The target is an AbrB/MazE/SpoVT family DNA-binding domain-containing protein from Nitrososphaerota.

Target sequence: MPKAVSVTKKIGKTFKQYGRVTIPQKMLKHSKRREVTVVLEDMRYVFEADKYGRIYLPPEIRQRVEDMQVIEVATSDGNVLVKFKRF

Starting minibinder: HPERLEAHVLRQPDDGKRYLMIQVYRRVGNVVRLAASDELYPRGGRFSRRRIRRVIRRLLRRVQ

Predicted complex (target, then binder):
């Protein structure tokens, strides 16, 4: 199994409405306390995924990525990182 | 102030039933952490204000 796993997903309605990002459970199994870090330029937003692997971002984070198209979820050294990308 | 509350009406993925997600966030410097969260399920198709207030109090106590 590769040490670093990455998945990408198009930003959709549920993210725009609720700020929901679903993290694959296999990415969370090595994460301490099911922590997920959303990295935006100068800020880090740390969440604990629920039992379904979901995190919910507040509106201010959603606004900062309003013009982005893709959510990237990656593992690195036991951490789950979420980044937003523009095509 | 560092604490902020958010509430979201959501649906379970497997059966579509509604629930309310209540979240408390805390900011320290450039890090914003979800400090606590909980879920509330409707009774009689509703979320009573009393039950919501109880959940909020419990969450705020947890982040002390």
């Amino acid at each position: 199994m590769p040490k670093a796993v990455s998945v990408t997903k198009k930003i959709g309605k549920t993210f725009k409405q609720y700020g929901r990002v679903t993290i694959p459970q296999k990415m969370l199994k090595h994460s301490k306390r099911r922590e997920v870090t959303v990295v935006l330029e100068d800020m880090r937003y740390v969440f604990e995924a629920d039992k379904y692997g979901r995190i919910y971002l507040p509106p201010e984070i959603r606004q900062r990525v309003e013009d982005m198209q893709v959510i990237e979820v990656a593992t690195s050294d036991g951490n789950v990182l979420v980044k937003f990308k523009r095509f | 102030h560092p604490e902020r509350l958010e509430a979201h009406v959501l649906r379970q993925p497997d059966d579509g039933k509604r629930y309310l997600m209540i979240q408390v966030y805390r900011r320290v410097g450039n890090v914003v952490r979800l400090a606590a969260s909980d879920e509330l399920y409707p009774r009689g198709g509703r979320f009573s204000r009393r039950r919501i207030r109880r959940v909020i109090r419990r969450l705020l106590r947890r982040v002390q």

All structures here are modeled, and every effect on binding is a computed estimate, untested by experiment.

The predicted binding outcome for L10K/V32I, with the starting design as parent, is a loss. In the parent, binder L10 rests against target Y18 and Y56, while binder V32 pairs its backbone with target R44 and V46 and packs on Y45. The mutant cannot be placed reliably. A charge beside the aromatic rings may be unwelcome, but either replacement could be responsible.

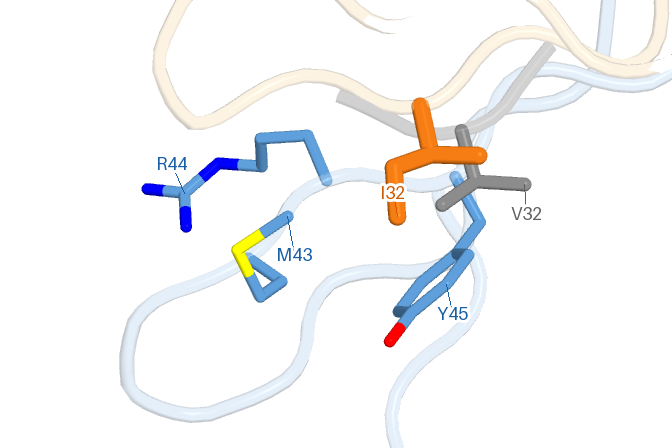
V32I near target M43, R44 and Y45, with the old side chain gray, the new one orange and target residues blue. Throughout, dashed lines are the polar contacts of just the one model drawn; the text counts only contacts that most of the models share.

For the S37R mutant, the modeled strength of binding stays about the same. Binder S37, on the third strand, has no consistent partner, whereas arginine reaches the backbone of target E48 with a hydrogen bond and lies against D50. These extra contacts bring no clear benefit, and the parent keeps serine.

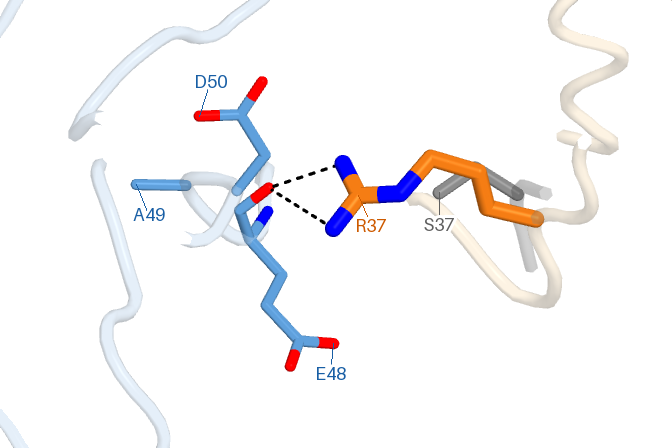
S37R beside target E48, A49 and D50.

With Q12E, predicted binding weakens. Binder Q12, on the first strand, only grazes target Y52, and the mutant has no dependable bound model. Glutamate adds a negative charge with little change in size, but so faint a contact does not explain the loss.

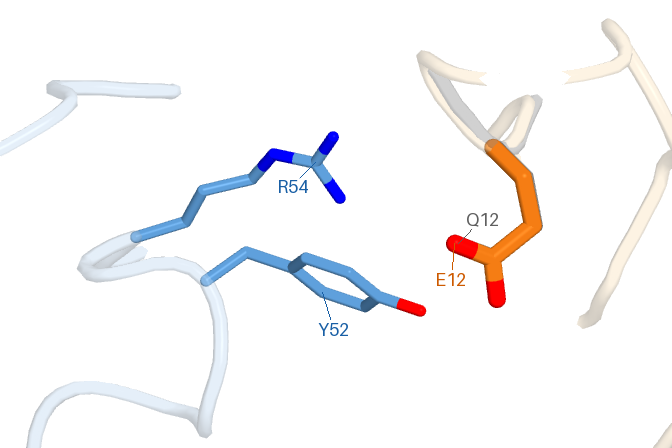
Q12E laid onto the parent's pose, with target Y52 and R54.

Against the parent, Q23E/R33G comes out as a loss in computed binding. Binder Q23 just brushes target Y56, but binder R33 forms a salt bridge with target E35 and leans on V46. No convincing complex emerges for the mutant. Glycine can supply neither side-chain contact and tends to loosen a strand, making it a plausible cause, though Q23E may contribute.

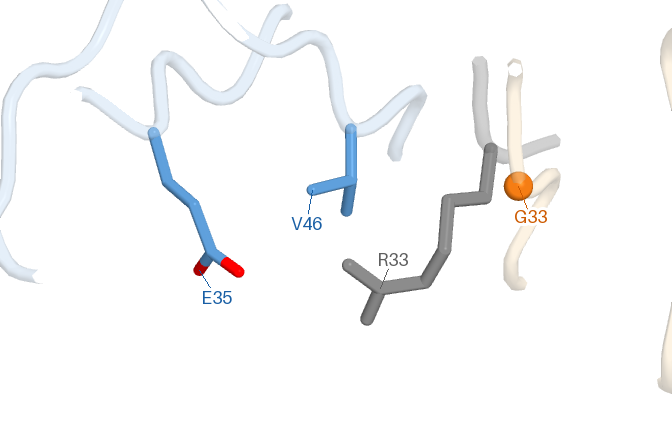
R33G with target E35 and V46.

For the L10S mutant, the predicted strength of binding persists. Leucine's packing on target Y18 and Y56 gives way to glancing contacts between serine and target Y18, R20 and Y56. Meanwhile binder R11 settles against target Y18, which may make up for the smaller side chain. The replacement is not carried forward.

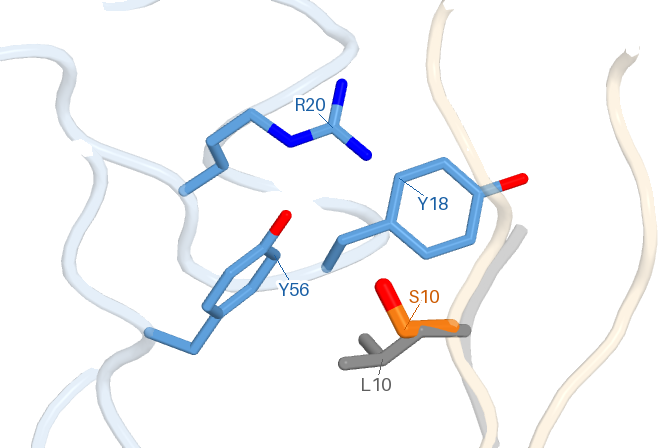
L10S with target Y18, R20 and Y56, the parent laid onto the new pose.

With R33K, binding is expected to weaken. The parent's arginine engages target E35 and V46, while the lysine mutant finds no trustworthy placement. Since the positive charge is preserved, the result suggests that arginine's reach or its broad, hydrogen-bonding guanidinium group matters here.

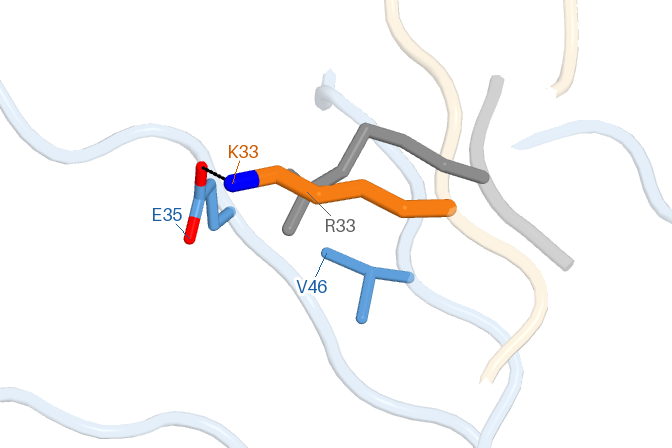
R33K with target E35 and V46.

The modeled outcome for L10R/V31L, relative to the parent, is a loss of binding strength. Binder L10 lies on target Y18 and Y56, and binder V31 skims target M43, R44 and V46. The mutant's own contacts are uncertain. Serine is tolerated at position 10 while both mutants with a positive residue there lose, which hints that a long, charged side chain fits poorly, although each carries a second replacement.

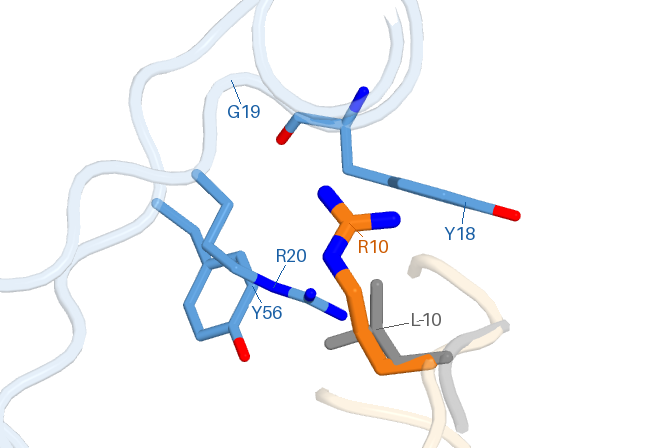
L10R laid onto the parent's pose, with target Y18, G19, R20 and Y56.

For the Q12Y/P13E mutant, the predicted strength of binding grows. Where glutamine hardly reached target Y52, binder Y12 packs on target Y18 and Y56 and hydrogen-bonds to R20 and Y56. Binder position 13 trades proline's contact with target R54 for packing and a hydrogen bond with Y18. The binder also shifts: its L10 moves from target Y18 to P58, its R4 loses a salt bridge with target E60, and its E6 leaves target P58. Tyrosine's ring and hydroxyl seem suited to this aromatic and polar patch, but the two replacements cannot be credited separately. This mutant becomes the parent.

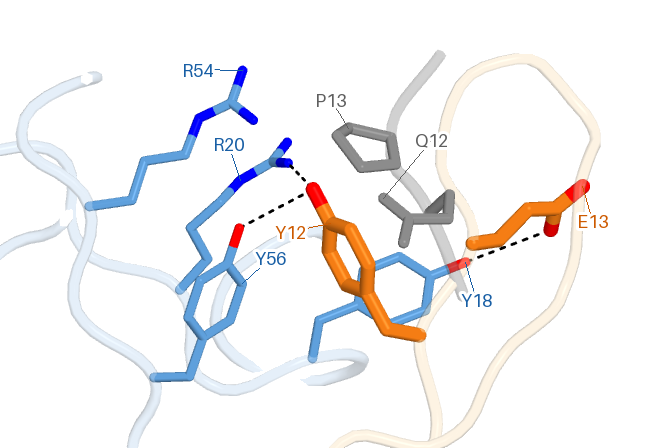
Q12Y/P13E with target Y18, R20, R54 and Y56, the earlier binder laid onto the new pose.

With V9W/L34Y, modeled binding weakens sharply. In the new parent, binder V9 is at the edge of contact with target P59, while binder L34 pairs its backbone with target V46 and sits against F47. The mutant yields no reliable bound arrangement. Both replacements add aromatic bulk, so crowding at either site is possible.

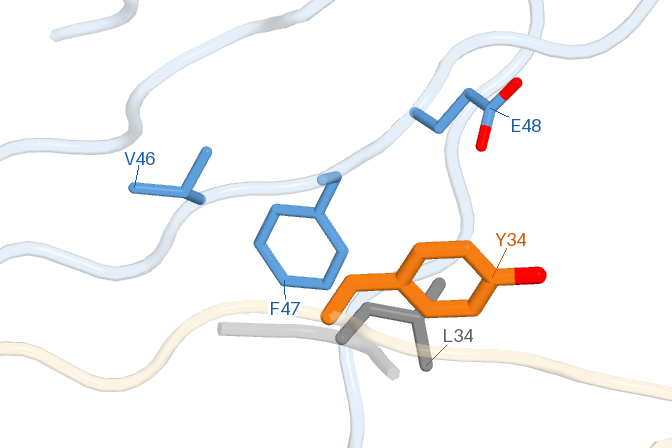
L34Y beside target V46, F47 and E48.

Compared with the parent, M21F gives a loss in predicted binding. Methionine and phenylalanine both pack on target Y56 from the binder's second strand, but in the mutant binder L10 loses its own contact with that tyrosine. A rigid ring may share this surface less readily than flexible methionine does.

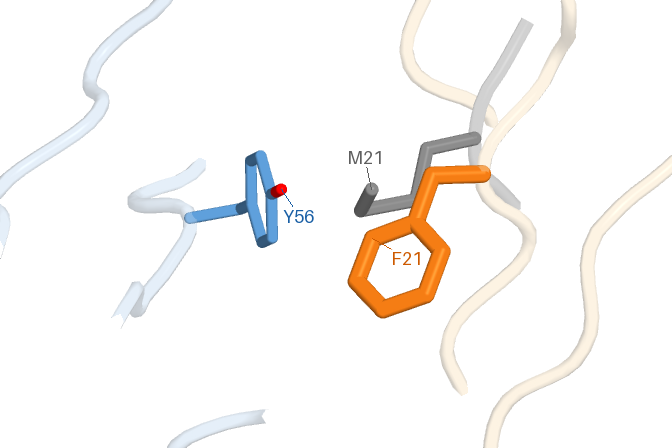
M21F against target Y56.

For the R11L mutant, the computed strength of binding shrinks. Binder R11 lightly touches target Q17 and Y18, and leucine keeps only the faint contact with Y18. The replacement removes a positive charge from the first strand, but the contacts offer no clear reason for the decline.

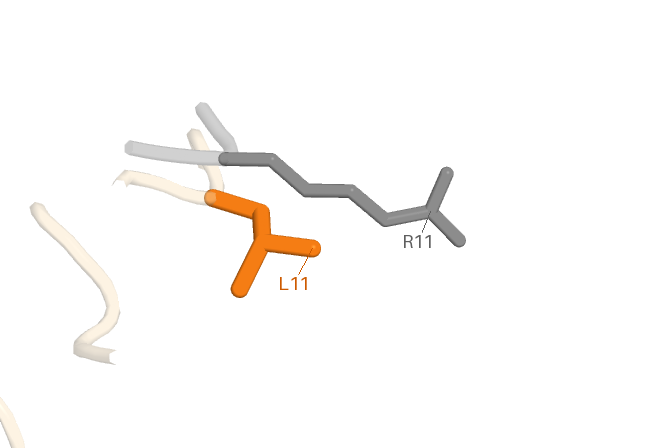
R11L, with no target residue near enough to be drawn.

With V32I/L34F, binding is predicted to weaken. The backbone hydrogen bonds to target R44 and V46 survive, and binder I32 adds target M43 to its contact with Y45. Binder F34, however, loses leucine's packing on target F47. Both mutants with a ring at position 34 lose, which suggests that leucine fits better, but so do both with V32I, and neither replacement is tested alone.

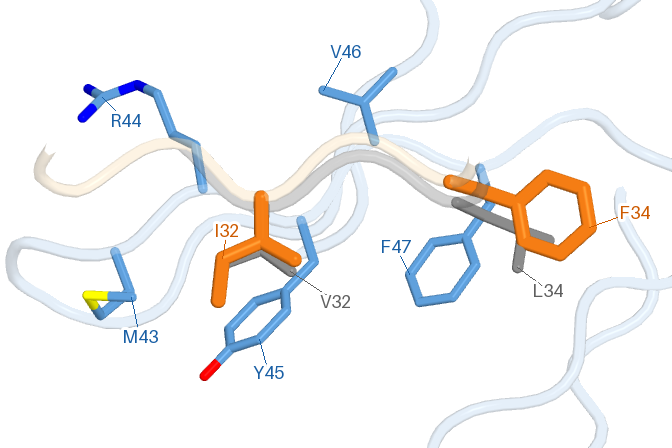
V32I/L34F along target M43, R44, Y45, V46 and F47.

The expected binding outcome for N30D, set against the parent, is a loss. This binder loop residue keeps its packing on target M43 and its backbone pairing with R44. Aspartate gains a salt bridge with target R44 but gives up the hydrogen bond to the backbone of D42. Asparagine's amide can donate to a backbone carbonyl, as a carboxylate cannot, and that bond appears to be worth more than the new charge pair.

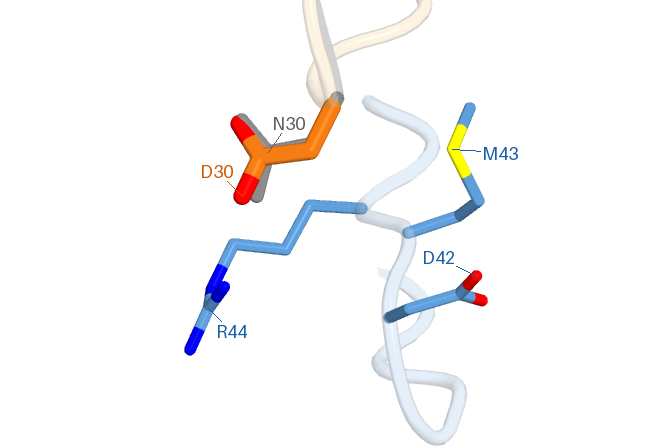
N30D beside target D42, M43 and R44.

For the H8V mutant, the predicted strength of binding grows greatly. Binder H8, on the first strand, presses against target P58 and E60, whereas valine only skims P58 and P59. The new contacts appear elsewhere: binder D14 forms a salt bridge with target R20, binder R27 forms another with target E60, and binder L10 moves from target P58 to P59. A smaller residue that favors strands may let the surrounding side chains seat better. This mutant, which retains Q12Y/P13E, becomes the parent.

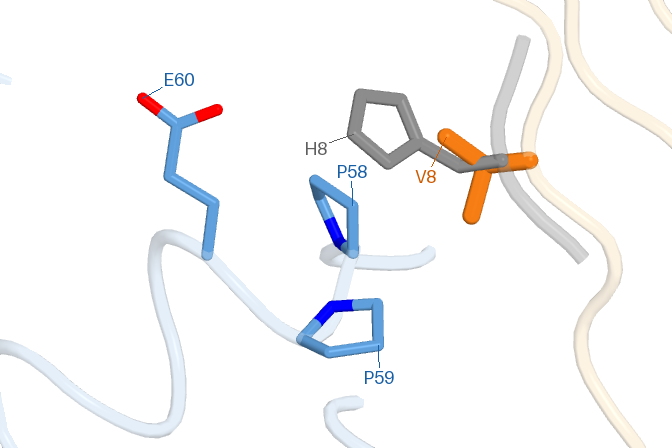
H8V near target P58, P59 and E60.

With D14E/Y25T, computed binding weakens. Binder E14 keeps the salt bridge with target R20 and adds packing on Y18, but binder T25 makes no lasting contact where tyrosine covered target F47 and P58. Binder L10 picks up target P58, and the bridge from binder R27 to target E60 disappears. Removing the ring from a hydrophobic patch is the likelier cause, although the pair does not isolate it.

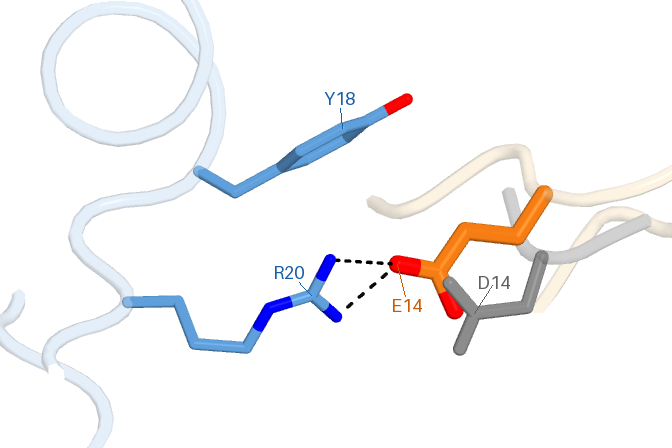
D14E with target Y18 and R20.

With the parent as the point of comparison, Y12F is a predicted loss in binding. Phenylalanine still packs on target Y18 and Y56, but lacks the hydroxyl with which binder Y12, in this parent, bonds to the backbone of target Y18. The salt bridge between binder R27 and target E60 also goes. The hydroxyl therefore seems to help position the binder in a way the ring alone does not.

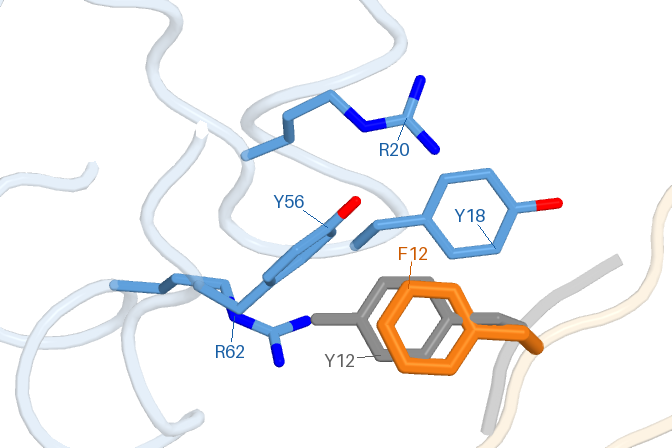
Y12F among target Y18, R20, Y56 and R62.

For the R33W mutant, the modeled strength of binding shrinks drastically. Tryptophan still lies on target V46 but cannot form arginine's salt bridge with target E35, and binder D14 loses its bridge to target R20 as well. Together with the glycine and lysine mutants, this suggests that the site needs both the charge and the shape of arginine.

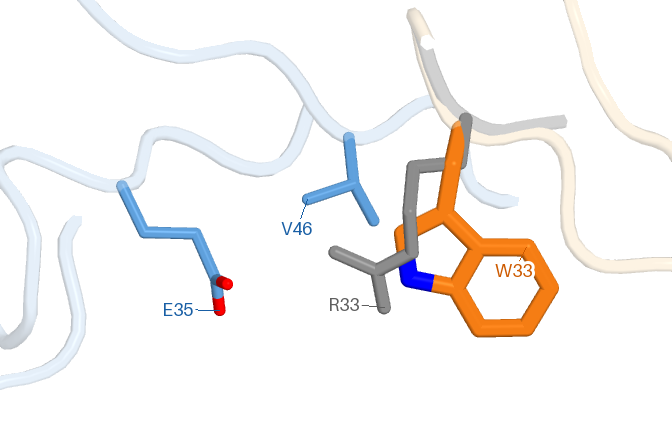
R33W with target E35 and V46.

The best design overall carries H8V/Q12Y/P13E and is predicted to bind far better than the starting design, through a confidently modeled interface.

Final sequence: HPERLEAVVLRYEDDGKRYLMIQVYRRVGNVVRLAASDELYPRGGRFSRRRIRRVIRRLLRRVQ

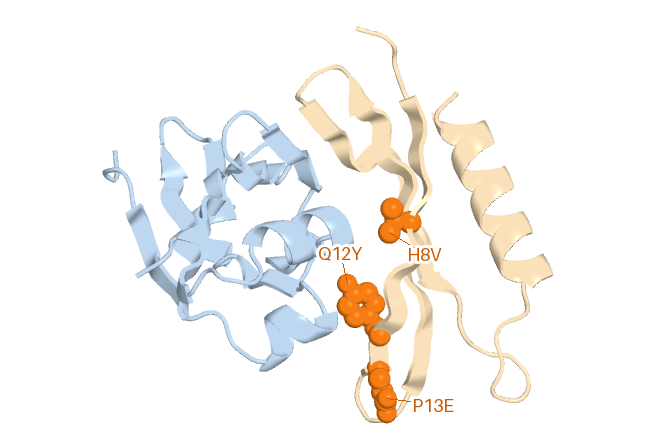
The whole final complex, with the target pale blue, the binder pale orange and the side chains of H8V/Q12Y/P13E as orange spheres.

The predictions favor a binder whose N30, V32 and L34 pair their backbones with the target strand at R44 and V46. Along this edge they prefer an amide at binder position 30 for the backbone of target D42, arginine at 33 for target E35, and probably modest aliphatic side chains at 32 and 34 against target Y45 and F47.

Around target Y18 and Y56, they favor tyrosine at binder position 12, introduced together with E13, and flexible methionine at 21, with binder Q23 bonding to the backbone of target Y56. Binder Y25 covers target F47 and P58, and binder L10 rests on target P59. Valine is preferred to histidine at binder position 8, apparently allowing salt bridges from binder D14 and R27 to target R20 and E60, respectively.

The models argue against replacing binder R33, removing the hydroxyl of Y12, or placing an acid at 12 or 30, leucine at 11 or phenylalanine at 21. With less certainty, because the evidence comes from paired replacements, they also disfavor a positive charge at binder position 10, a small residue at 25 and an aromatic ring at 34.